# Fitting a helical minibinder to NapD

Let's begin with a tyrosine. It sits on a β-strand of our target, the chaperone NapD from *Paraburkholderia*, and side chains from the first and third helices of a 68-residue minibinder gather around it.

Here is the target: MSVETRSATCEKVTSNEFHVAGVVIYAQSDRCESISQSLGMLPGAQVHVATPDGRMVVTLEGAHSLAIEEQLSAINALPGVHASALVYQHHENIESPE

And here is the starting binder: SPQAVAFVMATRDIIRSNKDAGKVDDARASAALVIGRFRDRAKSLPHPEELRSIADMIEEEADEVLNN

Predicted structure:
Amino acid sequence: MSVETRSATCEKVTSNEFHVAGVVIYAQSDRCESISQSLGMLPGAQVHVATPDGRMVVTLEGAHSLAIEEQLSAINALPGVHASALVYQHHENIESPE
Amino acid sequence: SPQAVAFVMATRDIIRSNKDAGKVDDARASAALVIGRFRDRAKSLPHPEELRSIADMIEEEADEVLNN
């Protein structure tokens, strides 16, 4: 195992990853529609269900953990979002078999 | 995994809240959407077992909530 493996990843394309996160948003109940519309503009974000009292289940997908972090930061900045909880996270390599 | 179960239970609770508020059709559509999302993504992964398990658990919980 060596550090040069990271520097060579561009050549092999073995570092392609899939990241998914399950998030619960706690928001003002009258803001959920506008929050859903804003989330629809975030690539890889999807609202699955929302309650009348302002709870929402969202999944986030991306090619690396930074993409998930950026999506979470955008969510927390949306008007009406009181909090978000990262409840589930999973990632794995998407390798090209040889 | 504990995180997968936590996500399933959070989803179940939200589906139940919508049913209790009289939004049964919305609750059914939401359950179908999240189940389908996880099953479709699992098909494109080298290790699909985790996401399939989440979809299966959500399906069981939603069925119990929506159909008694």

That tyrosine is the target's Tyr88. The same sheet offers nonpolar surface at Phe18, Val49 and Val57, and polar partners at Gln46, His48 and Glu61. Every structure and every change in binding here comes from computation, not measurement. Each trial makes a substitution in the parent, meaning the best design so far.

## Trial 1: Ile54 to Leu

The binder's Ile54, on helix 3, rests against the target's Tyr88. With Leu here, the prediction is that the binder holds the target much as before. Leu keeps the tyrosine contact, plausibly because it is similar in size and just as nonpolar. The binder's His47 loses a side-chain hydrogen bond to the target's Glu92, at no apparent cost. We keep Ile.

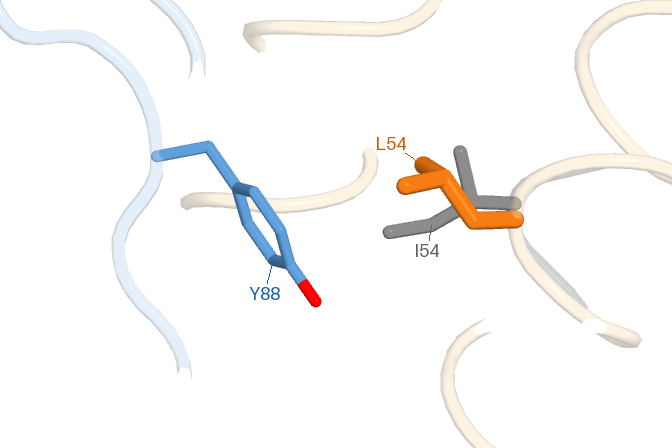
Ile54 to Leu beside the target's Tyr88, with the old side chain in gray, the new one in orange and the target in blue. These views use one predicted model apiece and draw its polar contacts as dashes; the description keeps to bonds found in a majority of the models.

## Trial 2: Gln3 to Ser

The binder's Gln3 meets the same tyrosine from helix 1. Against the target, the Ser variant is predicted to perform on par with the parent. Ser still reaches the ring, so the longer side chain appears dispensable. Gln stays.

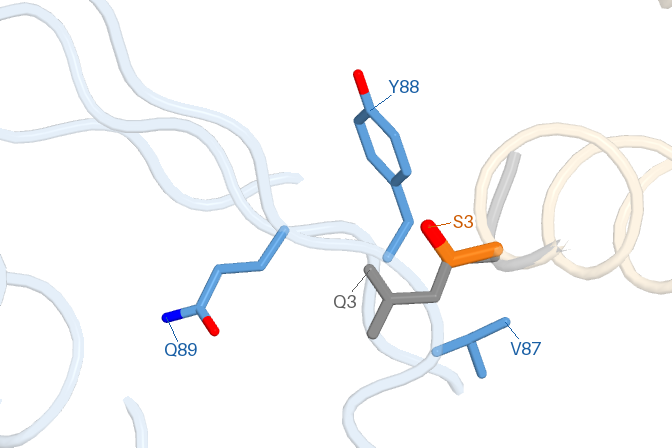
Gln3 to Ser, with the target's Val87, Tyr88 and Gln89.

## Trial 3: Thr11 to Val

Further along helix 1, Thr11 only grazes the target's Val57. It would seem that Val leaves predicted affinity where it was. Trading a hydroxyl for a methyl makes a fuller contact with Val57, but apparently too small a difference to matter. We keep Thr.

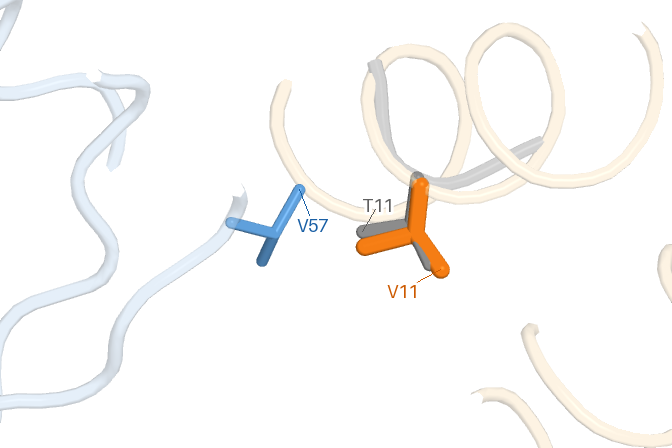
Thr11 to Val, next to the target's Val57.

## Trial 4: Gly36 to Ser

Gly36, on the binder's helix 2, has no lasting contact with the target. For the Ser variant, we'd expect binding on par with the parent's. Ser generally suits a helix somewhat better than Gly, but it finds no steady partner on NapD either. The parent stands.

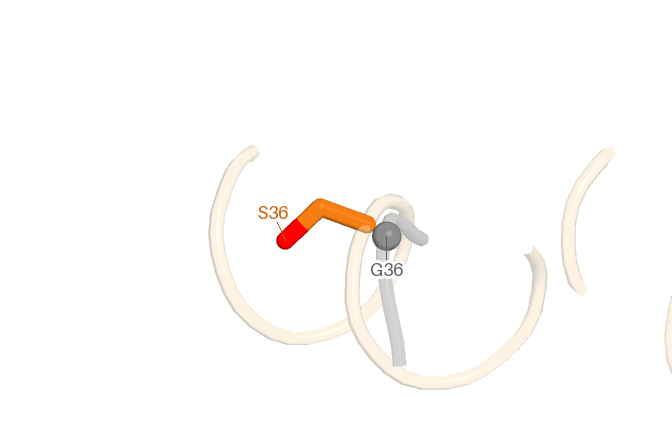
Gly36 to Ser, with no target residue near enough to draw.

## Trial 5: Ala6 to Leu

Back on helix 1, Ala6 brushes the target's Val87. The change to Leu seems to do nothing for modelled binding. Despite its bulk, Leu makes only the same glancing contact, although the binder's Phe7 now meets Val87. Position 6 looks peripheral, and Ala stays.

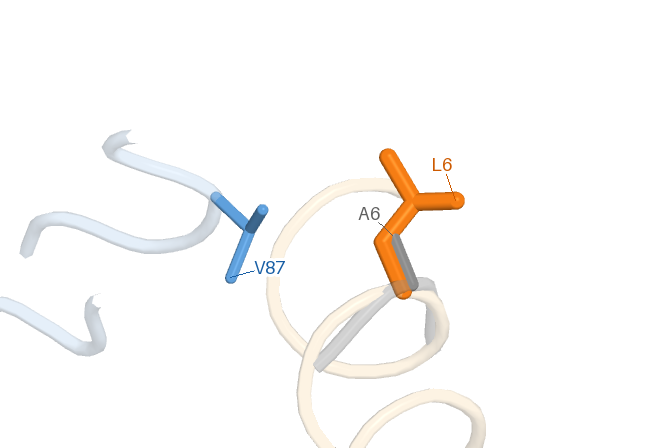
Ala6 to Leu, near the target's Val87.

## Trial 6: Pro46 to Leu

Pro46, in the loop between the binder's helices 2 and 3, lies against the target's Glu92. The predicted effect of Leu on affinity is strongly detrimental. Its backbone hydrogen-bonds to Glu92, but the binder's His47 loses its side-chain bond there, and the binder's Glu50 no longer leans on the target's His90. Proline restricts the backbone, so it may be holding this loop in shape. We keep Pro.

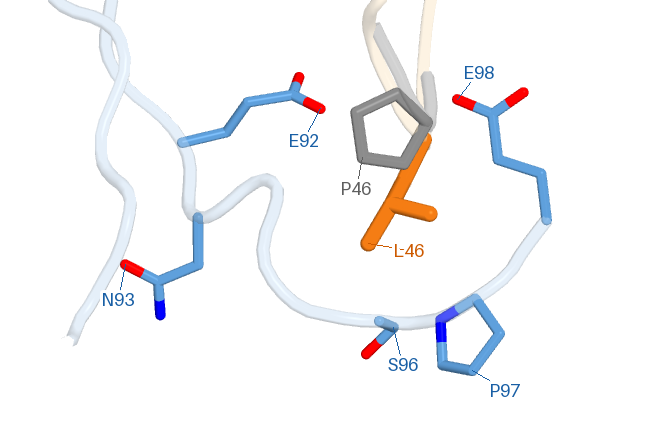
Pro46 to Leu, with the target's Glu92, Asn93 and Ser96.

## Trial 7: Ile54 to Trp

We return to the binder's Ile54 and its contact with the target's Tyr88. With Trp, the binder is predicted to bind far less avidly. No reliable arrangement of the complex emerges, so we have no new contacts to inspect. Since Leu is tolerated, a reasonable guess is that the indole ring is too large for the space. Ile stays.

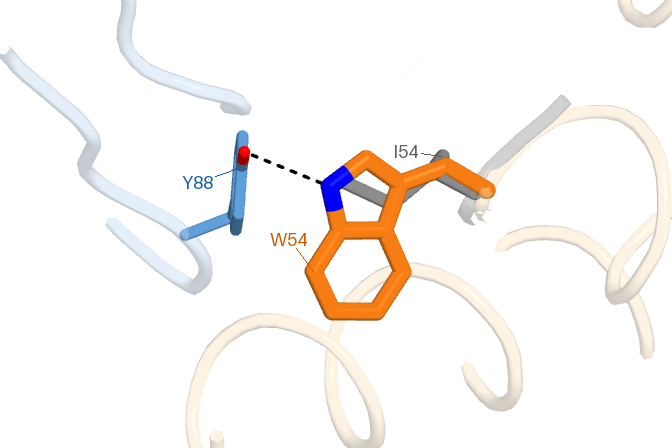
Ile54 to Trp, beside the target's Tyr88.

## Trial 8: Pro46 to Tyr

Here the loop proline that lies against the target's Glu92 becomes aromatic. In the prediction, the Tyr variant performs worse than the parent. Tyr only skims the target's Glu92, Ile94 and Ser96, and the binder's His47 trades its side-chain hydrogen bond to Glu92 for simple contact. Leu and Tyr both lack proline's backbone constraint, which may be their shared problem. Pro remains.

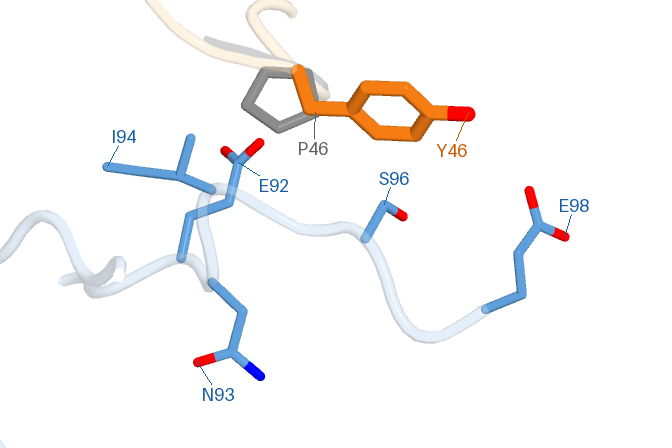
Pro46 to Tyr, with the target's Glu92, Ile94 and Ser96.

## Trial 9: Ala21 to Trp

Late in helix 1, Ala21 is just within reach of Pro52, in a target loop. Trp appears to leave computed affinity about where it was. It settles against the proline, as aromatic rings often do, but the binder's Asp13 loses its salt bridge to the target's Arg55. These changes may cancel, or neither may matter much. We keep Ala.

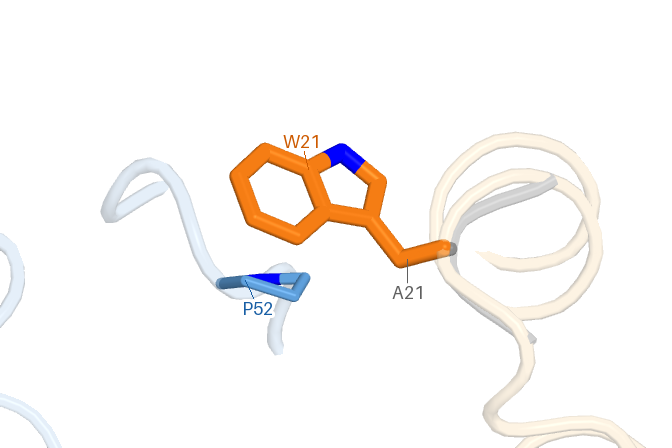
Ala21 to Trp, next to the target's Pro52.

## Trial 10: Phe7 to Ile

Phe7, on helix 1, lies across the target's Gly22, Val57 and Tyr88. For the Ile variant, we'd expect much weaker binding than the parent's. Ile retains Gly22 and Tyr88 and picks up the target's Val87, but loses Val57. A glycine leaves a hollow in the face of a sheet, and a broad ring probably covers it better than a short, branched side chain. Phe stays.

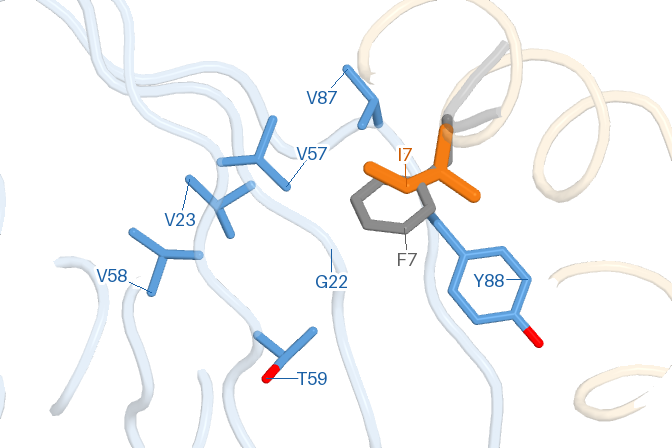
Phe7 to Ile, among the target's Gly22, Val57, Val87 and Tyr88.

## Trial 11: Leu33 to Ser

Leu33, on helix 2, makes only faint contact with the target's Gln46, Val47 and His48. The change to Ser seems to help predicted binding. Ser hydrogen-bonds to Gln46 and His48, which suggests that this polar patch prefers a bonding partner to a hydrocarbon. Among other shifts, the binder's Glu50 gains a hydrogen bond to the target's His90, while the binder's Asp13 loses its salt bridge. The Ser33 variant becomes the parent.

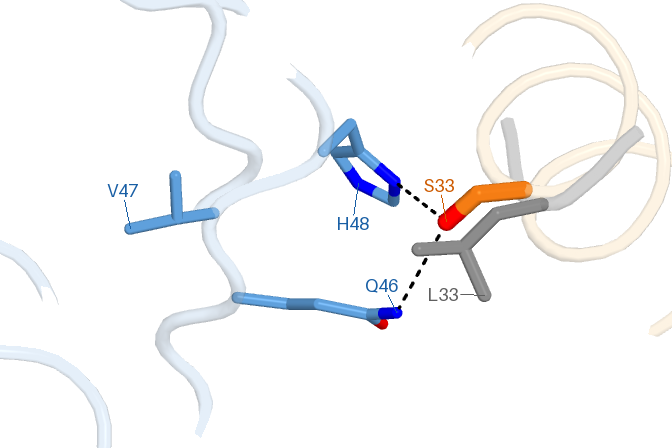
Leu33 to Ser, with the target's Gln46, Val47 and His48.

## Trial 12: Asn18 to Leu

The binder's Asn18, on helix 1, hydrogen-bonds to the backbone of the target's Ala50. The expected effect of Leu on affinity is beneficial. It gives up that bond and nestles against the target's Val49 and Thr51, while the binder's Ser17 lets go of Thr51. Burying nonpolar surface is probably worth more here than a hydrogen bond that water can also supply. We carry Leu18 forward alongside Ser33.

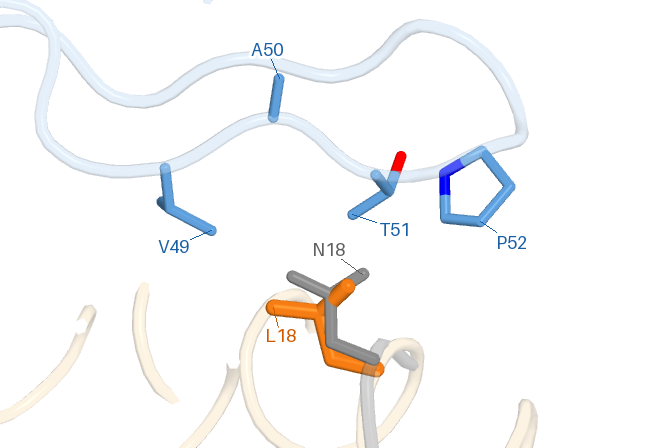
Asn18 to Leu, with the target's Val49, Ala50, Thr51 and Pro52.

## Trial 13: Ile14 to Ala

A turn earlier on helix 1, Ile14 presses against the target's Val49, Thr51, Arg55 and Val57. With Ala, the prediction is that the binder may well bind more avidly.

Ala keeps only Val49, but look at the rest of the binder. Its Ser17 regains the target's Thr51, its Val34 backbone hydrogen-bonds to the target's His48, and its Leu51 shifts from the target's Tyr88 to Phe18. Its Lys23 leaves the target's Pro52, and its Glu50 loses the bond to the target's His90. Perhaps removing bulk lets the helices sit better on the sheet. Ala14 joins the parent.

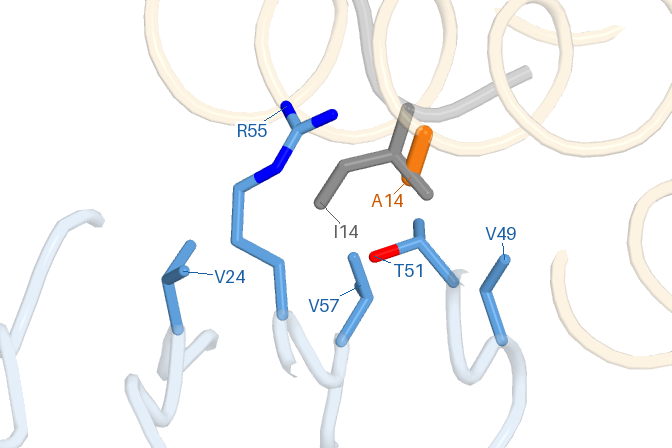
Ile14 to Ala, facing the target's Val49, Thr51, Arg55 and Val57.

## Trial 14: Ser33 to Asp

The parent's Ser33 hydrogen-bonds to the target's Gln46 and His48. The Asp variant is modelled as performing on par with the parent. Asp keeps the same partners, supporting the idea that a small polar group is what counts. Nearby, the binder's Arg37 gains a bond to Gln46, while its Val34 loses the backbone bond to His48. We stay with Ser.

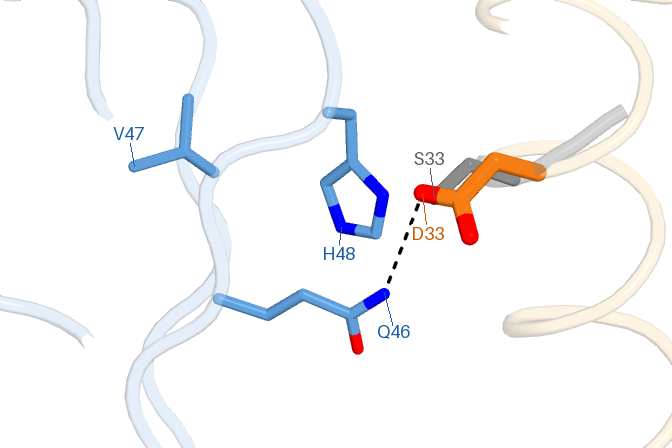
Ser33 to Asp, with the target's Gln46, Val47 and His48.

## Trial 15: Leu51 to Gln

Leu51, on helix 3, now rests on the target's Phe18. For the Gln variant, we'd expect binding much like the parent's. Gln exchanges that contact for a hydrogen bond to the target's Tyr88, and the binder's Arg41 and Glu50 gain interactions with the target's Val20 and His90, respectively. It looks like an even trade, and Leu stays.

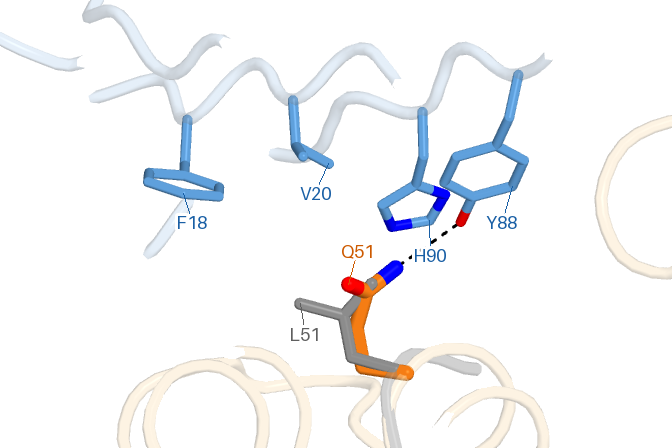
Leu51 to Gln, among the target's Phe18, Val20, Tyr88 and His90.

## Trial 16: His47 to Glu

In the binder's loop, His47 hydrogen-bonds to the target's Glu92 through both backbone and side chain. The change to Glu seems to make no difference to predicted binding. It brings like charges close together, but the backbone bond survives, and water may soften the repulsion. We keep His.

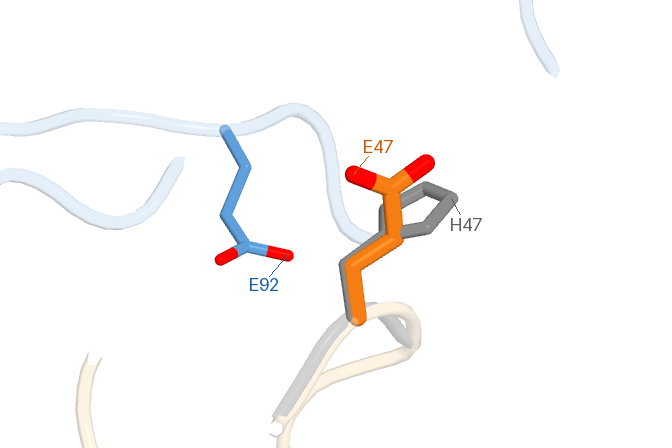
His47 to Glu, beside the target's Glu92.

## Trial 17: Ala14 to Ser

The parent's Ala14 touches the target's Val49. As for the effect of Ser on affinity, essentially none is expected. Ser makes the same contact, suggesting that small size matters more here than polarity. Ala remains.

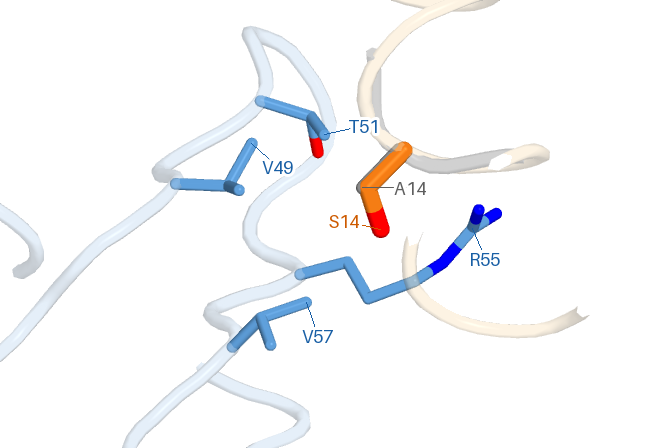
Ala14 to Ser, facing the target's Val49, Thr51, Arg55 and Val57.

## Trial 18: His47 to Lys

Now the binder's His47, with its backbone and side-chain bonds to the target's Glu92, gives way to a positive charge. With Lys, the binder is expected to bind just about as before. No salt bridge forms, and only the backbone bond persists. His, Glu and Lys all share that bond, so it is probably the part that matters. The parent stands.

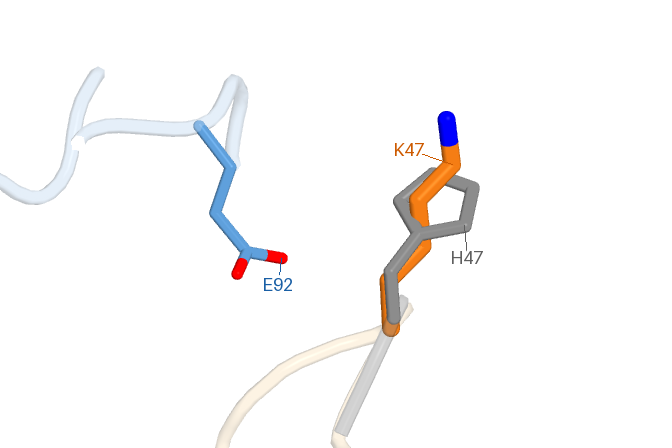
His47 to Lys, beside the target's Glu92.

## Leu33 to Ser, Asn18 to Leu and Ile14 to Ala together

The best design carries these three substitutions. It is predicted to bind far better than the start, and its interface is modelled with confidence.

Here is its sequence: SPQAVAFVMATRDAIRSLKDAGKVDDARASAASVIGRFRDRAKSLPHPEELRSIADMIEEEADEVLNN

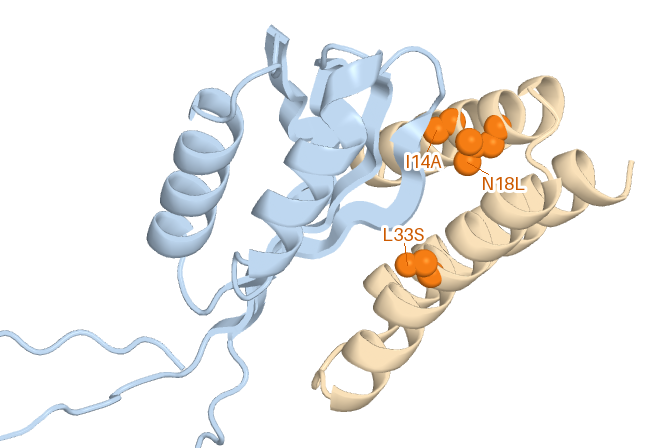
The whole final complex, with NapD in pale blue, the binder in pale orange and the substituted side chains of Ala14, Leu18 and Ser33 as orange spheres.

So what does NapD want from a binder? Around the target's Tyr88, the predictions favor an aromatic ring at binder position 7, reaching across the target's Gly22 to Val57, and a medium aliphatic side chain at 54. Over the target's Val49, they favor a small residue at binder position 14 and a nonpolar Leu at 18. Facing the target's Gln46 and His48, binder position 33 does best with a small hydrogen-bonding residue, Ser or Asp.

In the binder's loop, they favor Pro46, while position 47 accepts either charge and keeps its backbone bond to the target's Glu92. The binder's Arg37 and Arg41 form salt bridges with the target's Glu61 in both the starting and final designs, though no trial tests them.

The predictions argue against replacing the loop proline, trading the ring at 7 for Ile, or putting Trp at 54. They also caution against assuming that more contact is better, since fuller packing at binder positions 11 and 21 brings no computed gain, and at 14 the smaller side chain is preferred.